Interviewer: The target is a GGDEF domain-containing protein from Sulfolobaceae.

Target sequence: MDGIKAGLLKLKEITQDVKVFRFEDQYTLVGIAKVGCRDKSKIVDAVLDEVYKHGDEFNLTILLLTRDSFEKIKDSLGEDITERVLAGSEEVL

Starting nanobody, numbered sequentially: QVQLQESGGGLVQPGGSLRLSCAASGTPFGYKPVGWYRQAPGKERELVASIRGYTGKYYAESVEGRFTISRDNVKNTLYLQMNSLKPEDTAMYYCRDKDTDSWGQGTQVTVSS

Co-folded model of the target and the binder:
């Protein structure tokens, strides 16, 4: 939980908008940007470093998408839990 | 000191599947970041997918939902499962160990119709 929030906030520093989705035991963290970022590897590493500082052990996939691509696939990502995570809600499995 | 050998490329029809492998020798993959890159003629090399440990993954927008990265630390091998292949996926695919900045020689994937 705290690790996912930390990763979400880190990604928000880098991209225009962020979302996090949950499907069963899998989490998908989405950064939304106008165009693809040139140094995506460094962005992903920075986000994962923030997540793992909290010792969380969960399945996390990071996507960096344009708005158009996000709108095309968002329904396949599971439940949008972004506001719940930002509010610090307990028991995000 | 690490050597990376890609395999599994080939010619496939659109909609087909391939599984790429990258075997590391010398020094095994640890929990450090490893990934797949590709380069099509006339384009810059782009990151396709990466994995850190077993659970921290990234996929490029163009391959999300079609490609899956995984690793097997017993065999010291990185995989890329590629489904629903498109002509736009045609490229030389490279394995990279980001800790050592090591690259394989690449394996050609050609999606042709």
């Amino acid at each position: 939980m705290d690790g996912i929030k930390a990763g979400l906030l880190k990604l928000k520093e880098i991209t225009q908008d962020v979302k996090v989705f949950r499907f069963e035991d899998q989490y998908t963290l989405v950064g939304i940007a106008k165009v693809g970022c040139r140094d995506k590897s460094k962005i992903v590493d920075a986000v994962l470093d923030e997540v793992y500082k909290h010792g969380d052990e969960f399945n996390l996939t990071i996507l960096l998408l344009t708005r158009d691509s996000f709108e095309k696939i968002k329904d396949s990502l599971g439940e949008d839990i972004t506001e719940r995570v930002l509010a610090g809600s307990e028991e995000v499995l | 000191q690490v050597q990376l050998q890609e395999s599994g490329g080939g010619l496939v029809q659109p909609g087909g599947s391939l599984r790429l492998s990258c075997a590391a020798s010398g020094t095994p993959f640890g929990y450090k970041p490893v990934g797949w890159y590709r380069q099509a003629p006339g384009k810059e090399r782009e990151l396709v997918a990466s994995i850190r440990g077993y659970t921290g993954k990234y996929y490029a927008e163009s391959v999300e939902g079609r490609f899956t990265i995984s690793r097997d630390n017993v065999k010291n091998t990185l995989y890329l499962q590629m489904n629903s292949l498109k002509p736009e996926d045609t490229a030389m695919y490279y394995c990279r160990d980001k800790d050592t900045d090591s690259w394989g020689q690449g394996t050609q994937v050609t999606v042709s119709s």

Designer: No binder here has been made or tested; all structures and binding effects are computed.

Interviewer: Should T55W/G56L go into affinity maturation?

Designer: Yes, predicted binding improves, and this variant becomes the reference. In CDR2, G56 offers only a backbone hydrogen bond to target Y52, whereas leucine packs against target V51, Y52, D56, F58 and L60. W55 keeps the backbone bond to target L60 but loses contact with F58. Covering that largely hydrophobic patch plausibly helps, though the swaps arrive together.

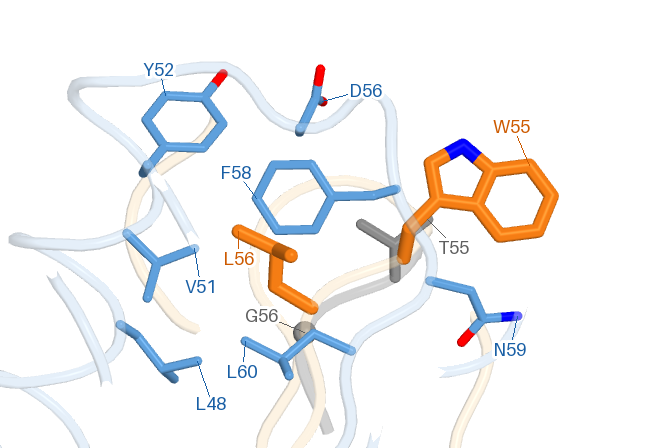
T55W/G56L near target V51, Y52, F58 and L60, with old side chains gray, new ones orange and target residues blue. Throughout, dashed lines are the polar contacts of just the one model drawn; the text goes by what most predictions agree on, which may be fewer bonds.

Interviewer: How would R52L/L56M change engagement with the target?

Designer: It weakens sharply in the prediction. Leucine at CDR2 position 52 still touches target L48 and Y52, but cannot replace arginine's salt bridge to D49. Methionine also gives up target D56 and F58. Either loss could matter.

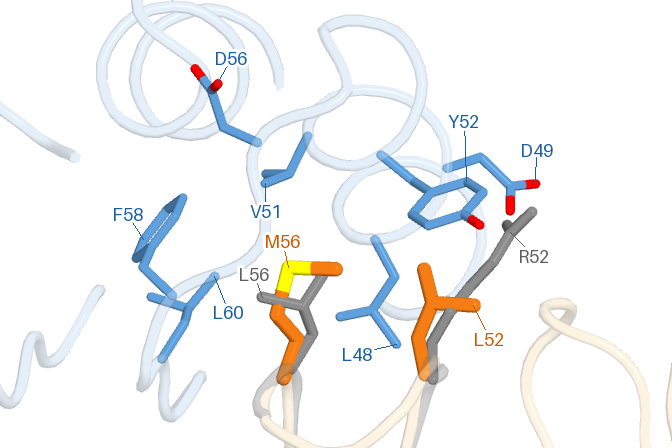
R52L/L56M beside target L48, D49, Y52, D56 and F58.

Interviewer: Is binding impaired by Y31K/Y58L?

Designer: Yes, severely in the model, which finds no reliable bound arrangement. In the reference, Y31 in CDR1 rests on target Y52, and Y58 in CDR2 covers target V44, I62 and L64. Both rings disappear together, so I can't apportion the loss.

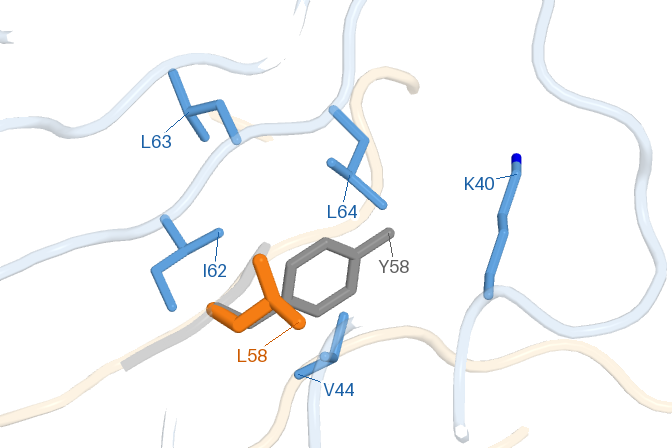
Y58L laid onto the reference pose, near target V44, I62 and L64.

Interviewer: Does the P33A/K57R variant enhance binding?

Designer: Yes, computed binding improves, making this the reference. Alanine in CDR1 gives up proline's packing on target L48. R57 in CDR2 keeps lysine's hydrogen bond to target N59 and its backbone pairing with L60 and I62. The binder's K98 gains packing on target D45, but these contacts don't clearly explain the improvement.

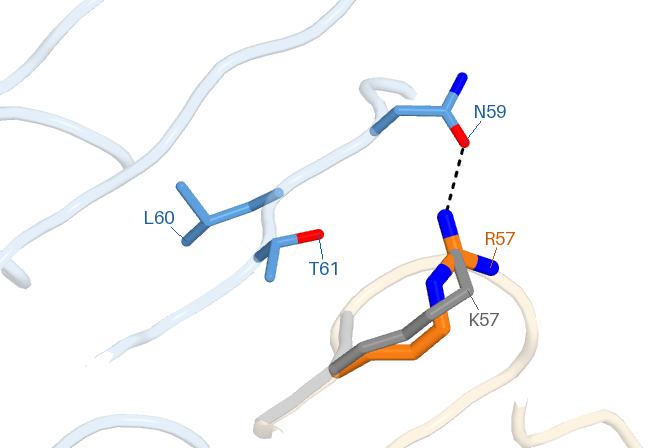
K57R beside target N59, L60 and T61.

Interviewer: Is Y59S/R96W worth carrying forward?

Designer: No, it is predicted to undermine binding badly. Serine at CDR2 position 59 keeps the backbone bond to target I62 but loses the ring's packing on T61. In CDR3, R96 only grazes target S41, and tryptophan finds no lasting contact. The binder's Y37 also loses its bond to S41, so several losses may contribute.

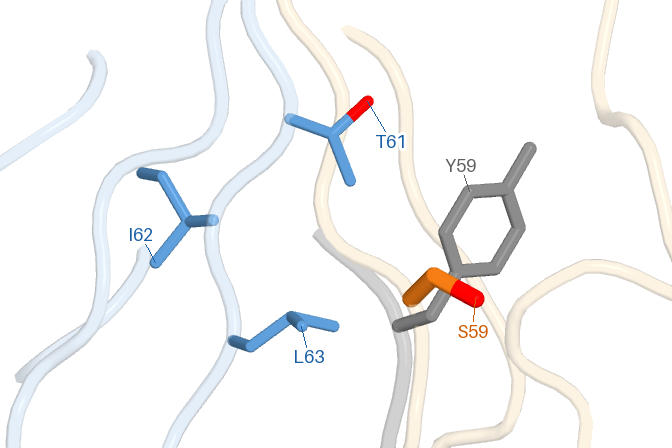
Y59S beside target T61, I62 and L63.

Interviewer: What would S50L/K98Q do to engagement?

Designer: Modelled engagement strengthens, and this is the new reference. S50 in CDR2 hardly reaches the target helix, while leucine packs on its V44. In CDR3, Q98 hydrogen-bonds to target D45, where lysine was packing. Both suit their partners, hydrophobic against hydrophobic and polar against polar, but neither is isolated.

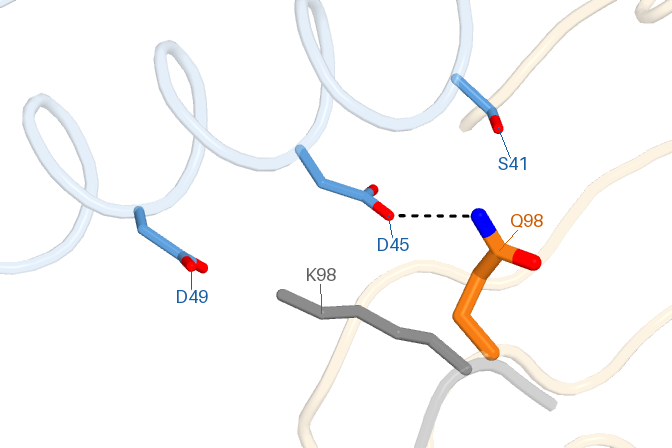
K98Q near target S41, D45 and D49.

Interviewer: Does L50R impair binding?

Designer: Yes, predicted binding falls. Arginine keeps the contact with target V44 and adds packing on L48, a hydrogen bond to S41 and a salt bridge to D45. Partly burying a charge beside hydrophobic residues may cost more than those additions repay.

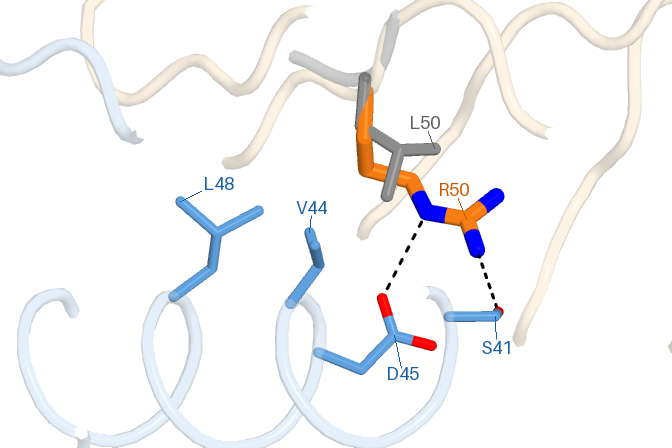
L50R among target S41, V44, D45 and L48.

Interviewer: Does R52L/G53A enhance binding?

Designer: No, expected binding drops steeply, with no dependable pose. This again removes the arginine that pairs with target D49, while adding a methyl group at CDR2 position 53, which lightly brushes target Y52 and D56. Either swap could be responsible.

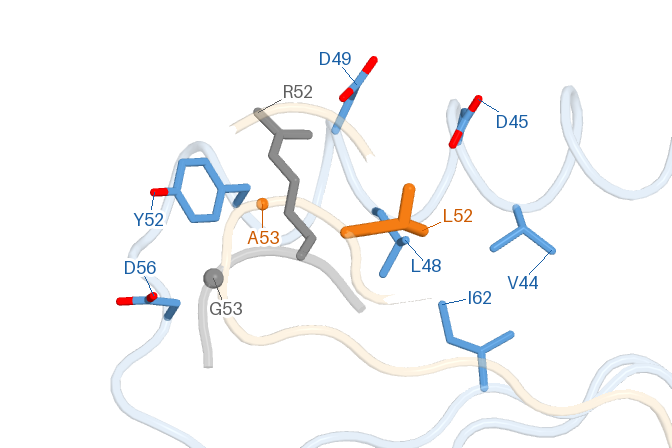
R52L/G53A laid onto the reference pose, near target L48, D49, Y52 and D56.

Interviewer: Should G53Q go into the next round?

Designer: No, it appears very damaging in the model, which cannot settle on a complex. Glycine has little target contact to lose, so I infer that the loop needs its small size or the backbone angles it permits.

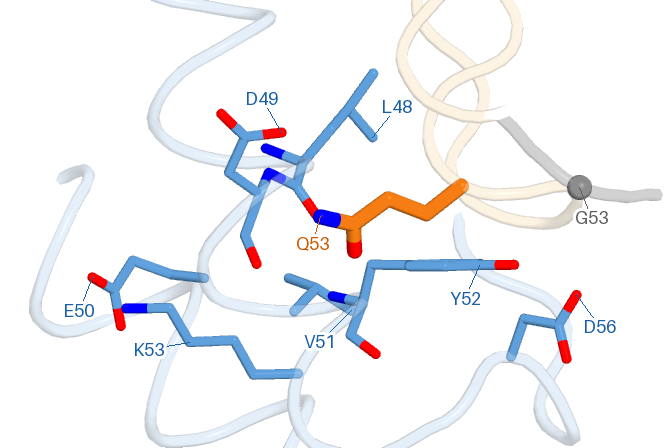
G53Q laid onto the reference pose, near target Y52 and D56.

Interviewer: How would L56S/R57G affect engagement?

Designer: Predicted engagement is far weaker, and no convincing pose emerges. Serine removes the hydrophobic bulk lying against target V51, Y52 and F58. Glycine removes the side chain that bonds to target N59 and may loosen the backbone pairing with L60 and I62.

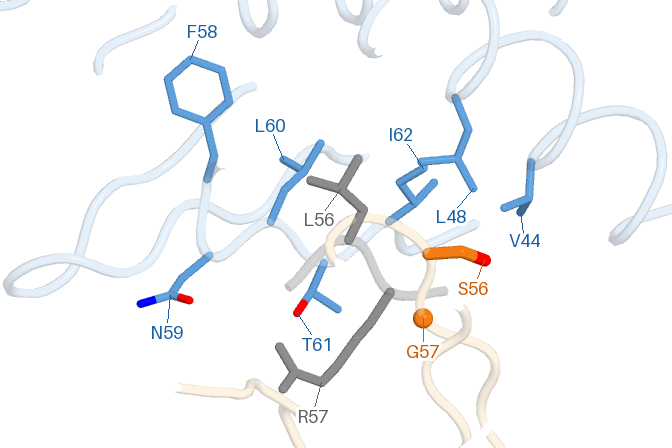
L56S/R57G near target F58, N59, L60 and I62.

Interviewer: Is binding impaired by R57G alone?

Designer: Yes, heavily in the prediction, again without a trustworthy pose, so this swap could account for the previous result by itself. Lysine and arginine both support pairing with the target strand at L60 and I62. Glycine has the same backbone bonding groups, but is probably too flexible to hold them in place.

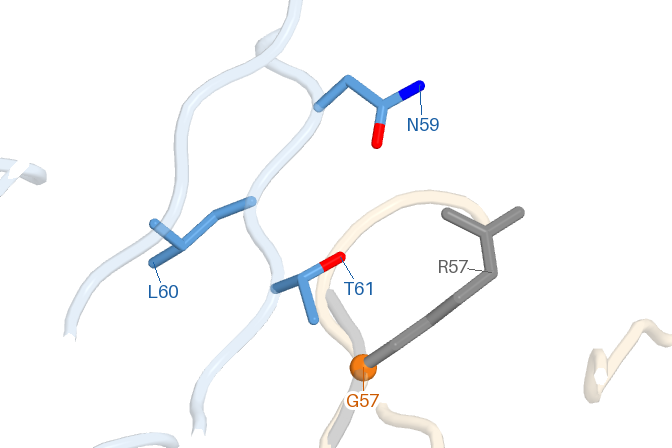
R57G laid onto the reference pose, beside target N59, L60 and T61.

Interviewer: Does the A33V/Y58F variant improve binding?

Designer: No, computed binding declines. Valine packs on target L48, which alanine scarcely touches, and phenylalanine retains tyrosine's contacts with target V44, I62 and L64. The contacts don't explain the decline.

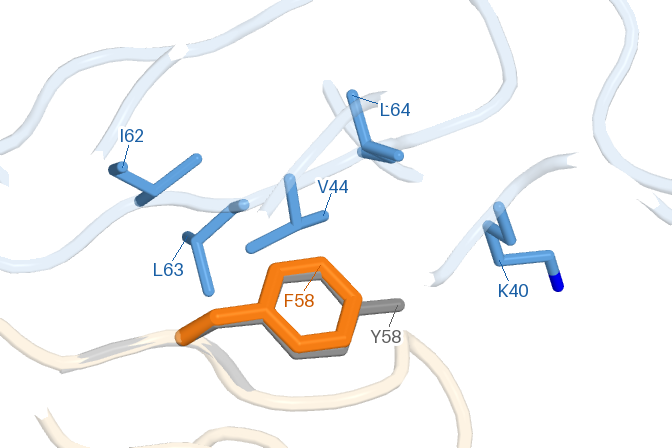
Y58F against target V44, I62 and L64.

Interviewer: Does G53Y/Y54A belong in affinity maturation?

Designer: No, it is predicted to weaken binding greatly. Y53 gains packing and a hydrogen bond with target Y52, while A54 loses tyrosine's faint contact with target D56. Meanwhile the binder's L56 leaves target Y52, D56 and F58 for L48 and L60. That suggests a rearranged loop, consistent with position 53 needing glycine.

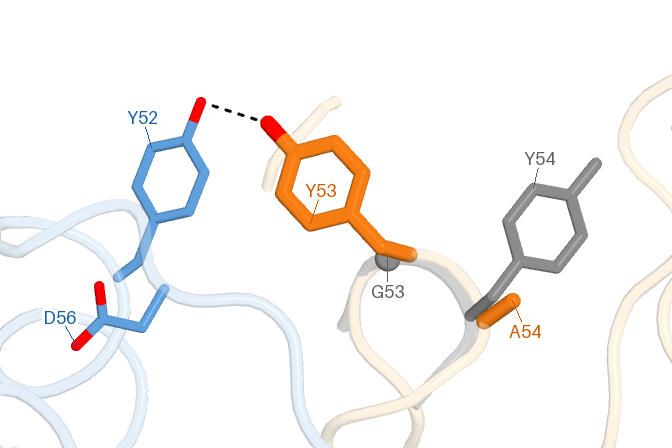
G53Y/Y54A beside target Y52 and D56.

Interviewer: How would L50Y/Y59H alter engagement?

Designer: It is much weaker in the model. Y50 keeps contact with target V44 and reaches S41. H59, however, only skims the target strand, losing both the packing on T61 and the backbone bond to I62. That loosening is a plausible cause, though the larger residue at 50 may contribute.

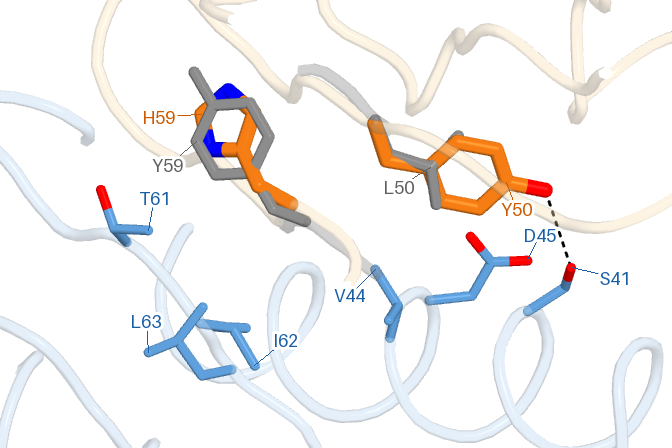
L50Y/Y59H near target S41, V44, T61 and I62.

Interviewer: Does Y58F/Y59R harm binding?

Designer: Yes, the predicted loss is large. F58 again preserves its hydrophobic contacts, while R59 keeps the backbone bond to target I62 but not the packing on T61. Y58F gave a smaller decline when paired with A33V, which points toward position 59 without proving it.

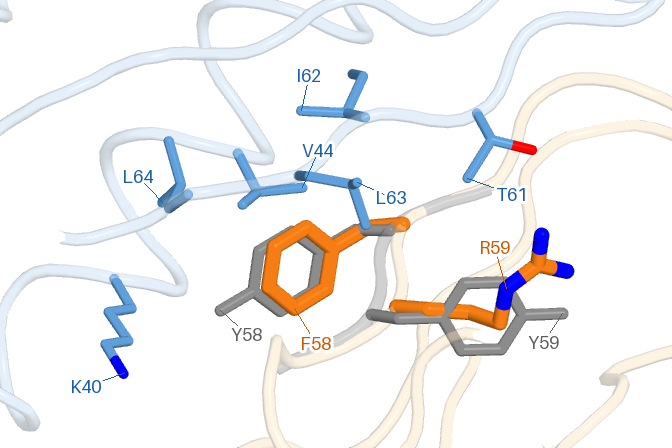
Y58F/Y59R near target V44, T61, I62 and L64.

Interviewer: Does W55T enhance binding?

Designer: Yes, predicted binding improves, and this variant becomes the reference. The restored threonine keeps the packing on target N59 and the backbone bond to L60, and adds hydrogen bonds to the backbone of target D56 and F58. The binder's Y54 gains a backbone bond to D56, while R57 loses its bond to N59. A small hydroxyl-bearing residue seems to suit this target loop, which suggests that G56L drove the first variant's gain.

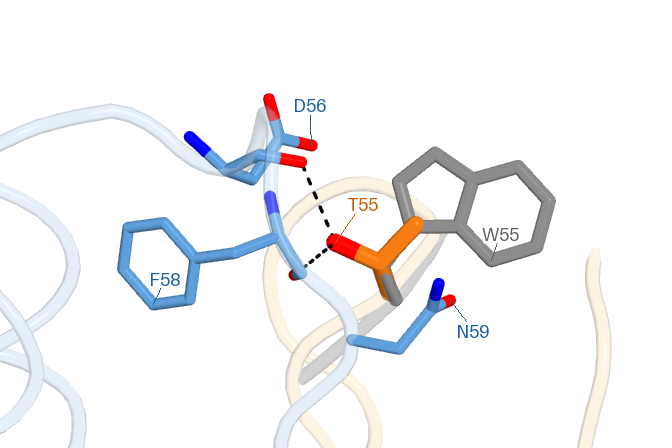
W55T beside target D56, F58 and N59.

Interviewer: Should L50F/T55S be carried forward?

Designer: No, modelled binding is far poorer. Phenylalanine contacts target V44 and L48, as leucine now does, and serine reproduces threonine's contacts, so these leave the loss unexplained. The ring may fit awkwardly, or threonine's methyl group may steady the loop.

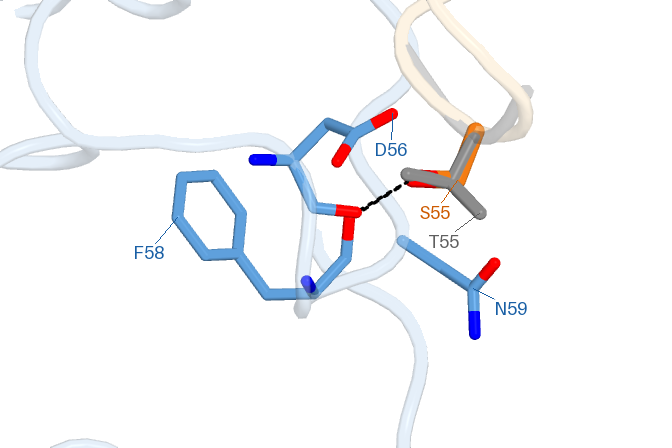
T55S beside target D56, F58 and N59.

Interviewer: What does L56S/R96K do to engagement?

Designer: It weakens it in the prediction. Serine makes only glancing contact with the patch that leucine covers, and lysine loses arginine's slight touch on target S41. The binder's T55 gains bonds to target D56 but stops packing on N59. Lost hydrophobic coverage is the likelier cause, though it isn't isolated.

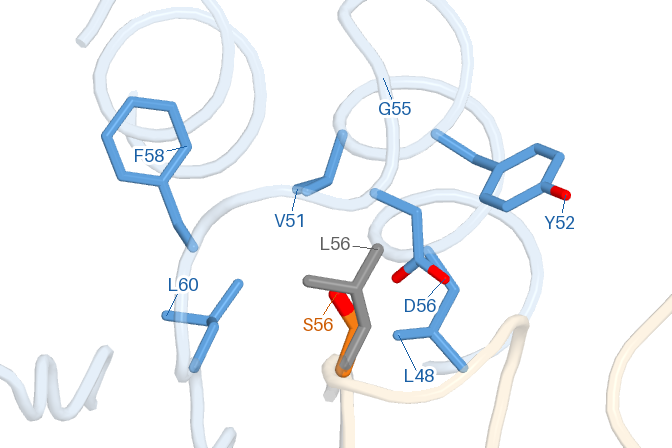
L56S near target V51, Y52, D56 and F58.

Interviewer: Is binding impaired by Y59A/R96S?

Designer: Yes, strongly in the model. Alanine keeps the backbone bond to target I62 but loses the packing on T61, as every replacement of Y59 does. S96 has no stable target contact, and the binder's Q98 loses its bond to target D45, so the CDR3 swap may share the blame.

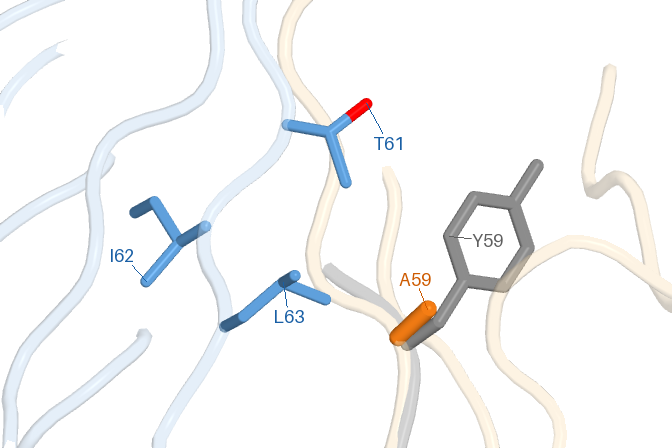
Y59A beside target T61, I62 and L63.

Interviewer: Which design comes out best overall?

Designer: The reference established by W55T, which differs from the start by P33A/S50L/G56L/K57R/K98Q. It is predicted to bind far better than the starting nanobody, with a confidently modelled interface.

Final sequence: QVQLQESGGGLVQPGGSLRLSCAASGTPFGYKAVGWYRQAPGKERELVALIRGYTLRYYAESVEGRFTISRDNVKNTLYLQMNSLKPEDTAMYYCRDQDTDSWGQGTQVTVSS

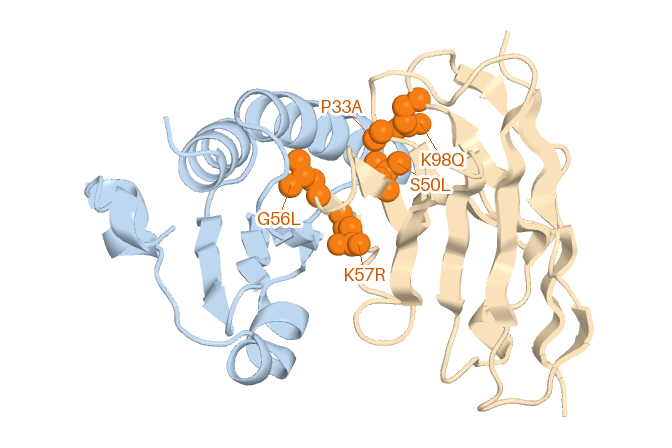
The whole final complex, with the target pale blue, the binder pale orange and side chains that differ from the start as orange spheres.

Interviewer: What does this target want from a binder?

Designer: The predictions favor a CDR2 that pairs with the target's strand and covers the neighboring hydrophobic surface. The binder's T55, R57 and Y59 supply backbone bonds to target L60 and I62. Position 55 does best with a small hydrogen-bonding side chain, threonine, while 57 accepts lysine or arginine. Tyrosines are favored at 58, over target V44, I62 and L64, and at 59, over T61. Leucines suit position 50, against target V44 and L48, and position 56, against V51, Y52 and F58.

Around that core, the favored design keeps polar partners: R52 for target D49, Q98 for S41 and D45, framework Y37 for S41, and framework E61 for S69.

The clearest things to avoid are glutamine in place of G53, glycine at 57 and arginine at 50, with tryptophan at 55 also less favored than threonine. Every variant that replaces R52, L56, Y58, Y59 or R96, or puts a ring at 50, also fares worse in the predictions, though always alongside another swap. Extra contacts alone are a poor guide, since several variants gain them and are still predicted to bind less well.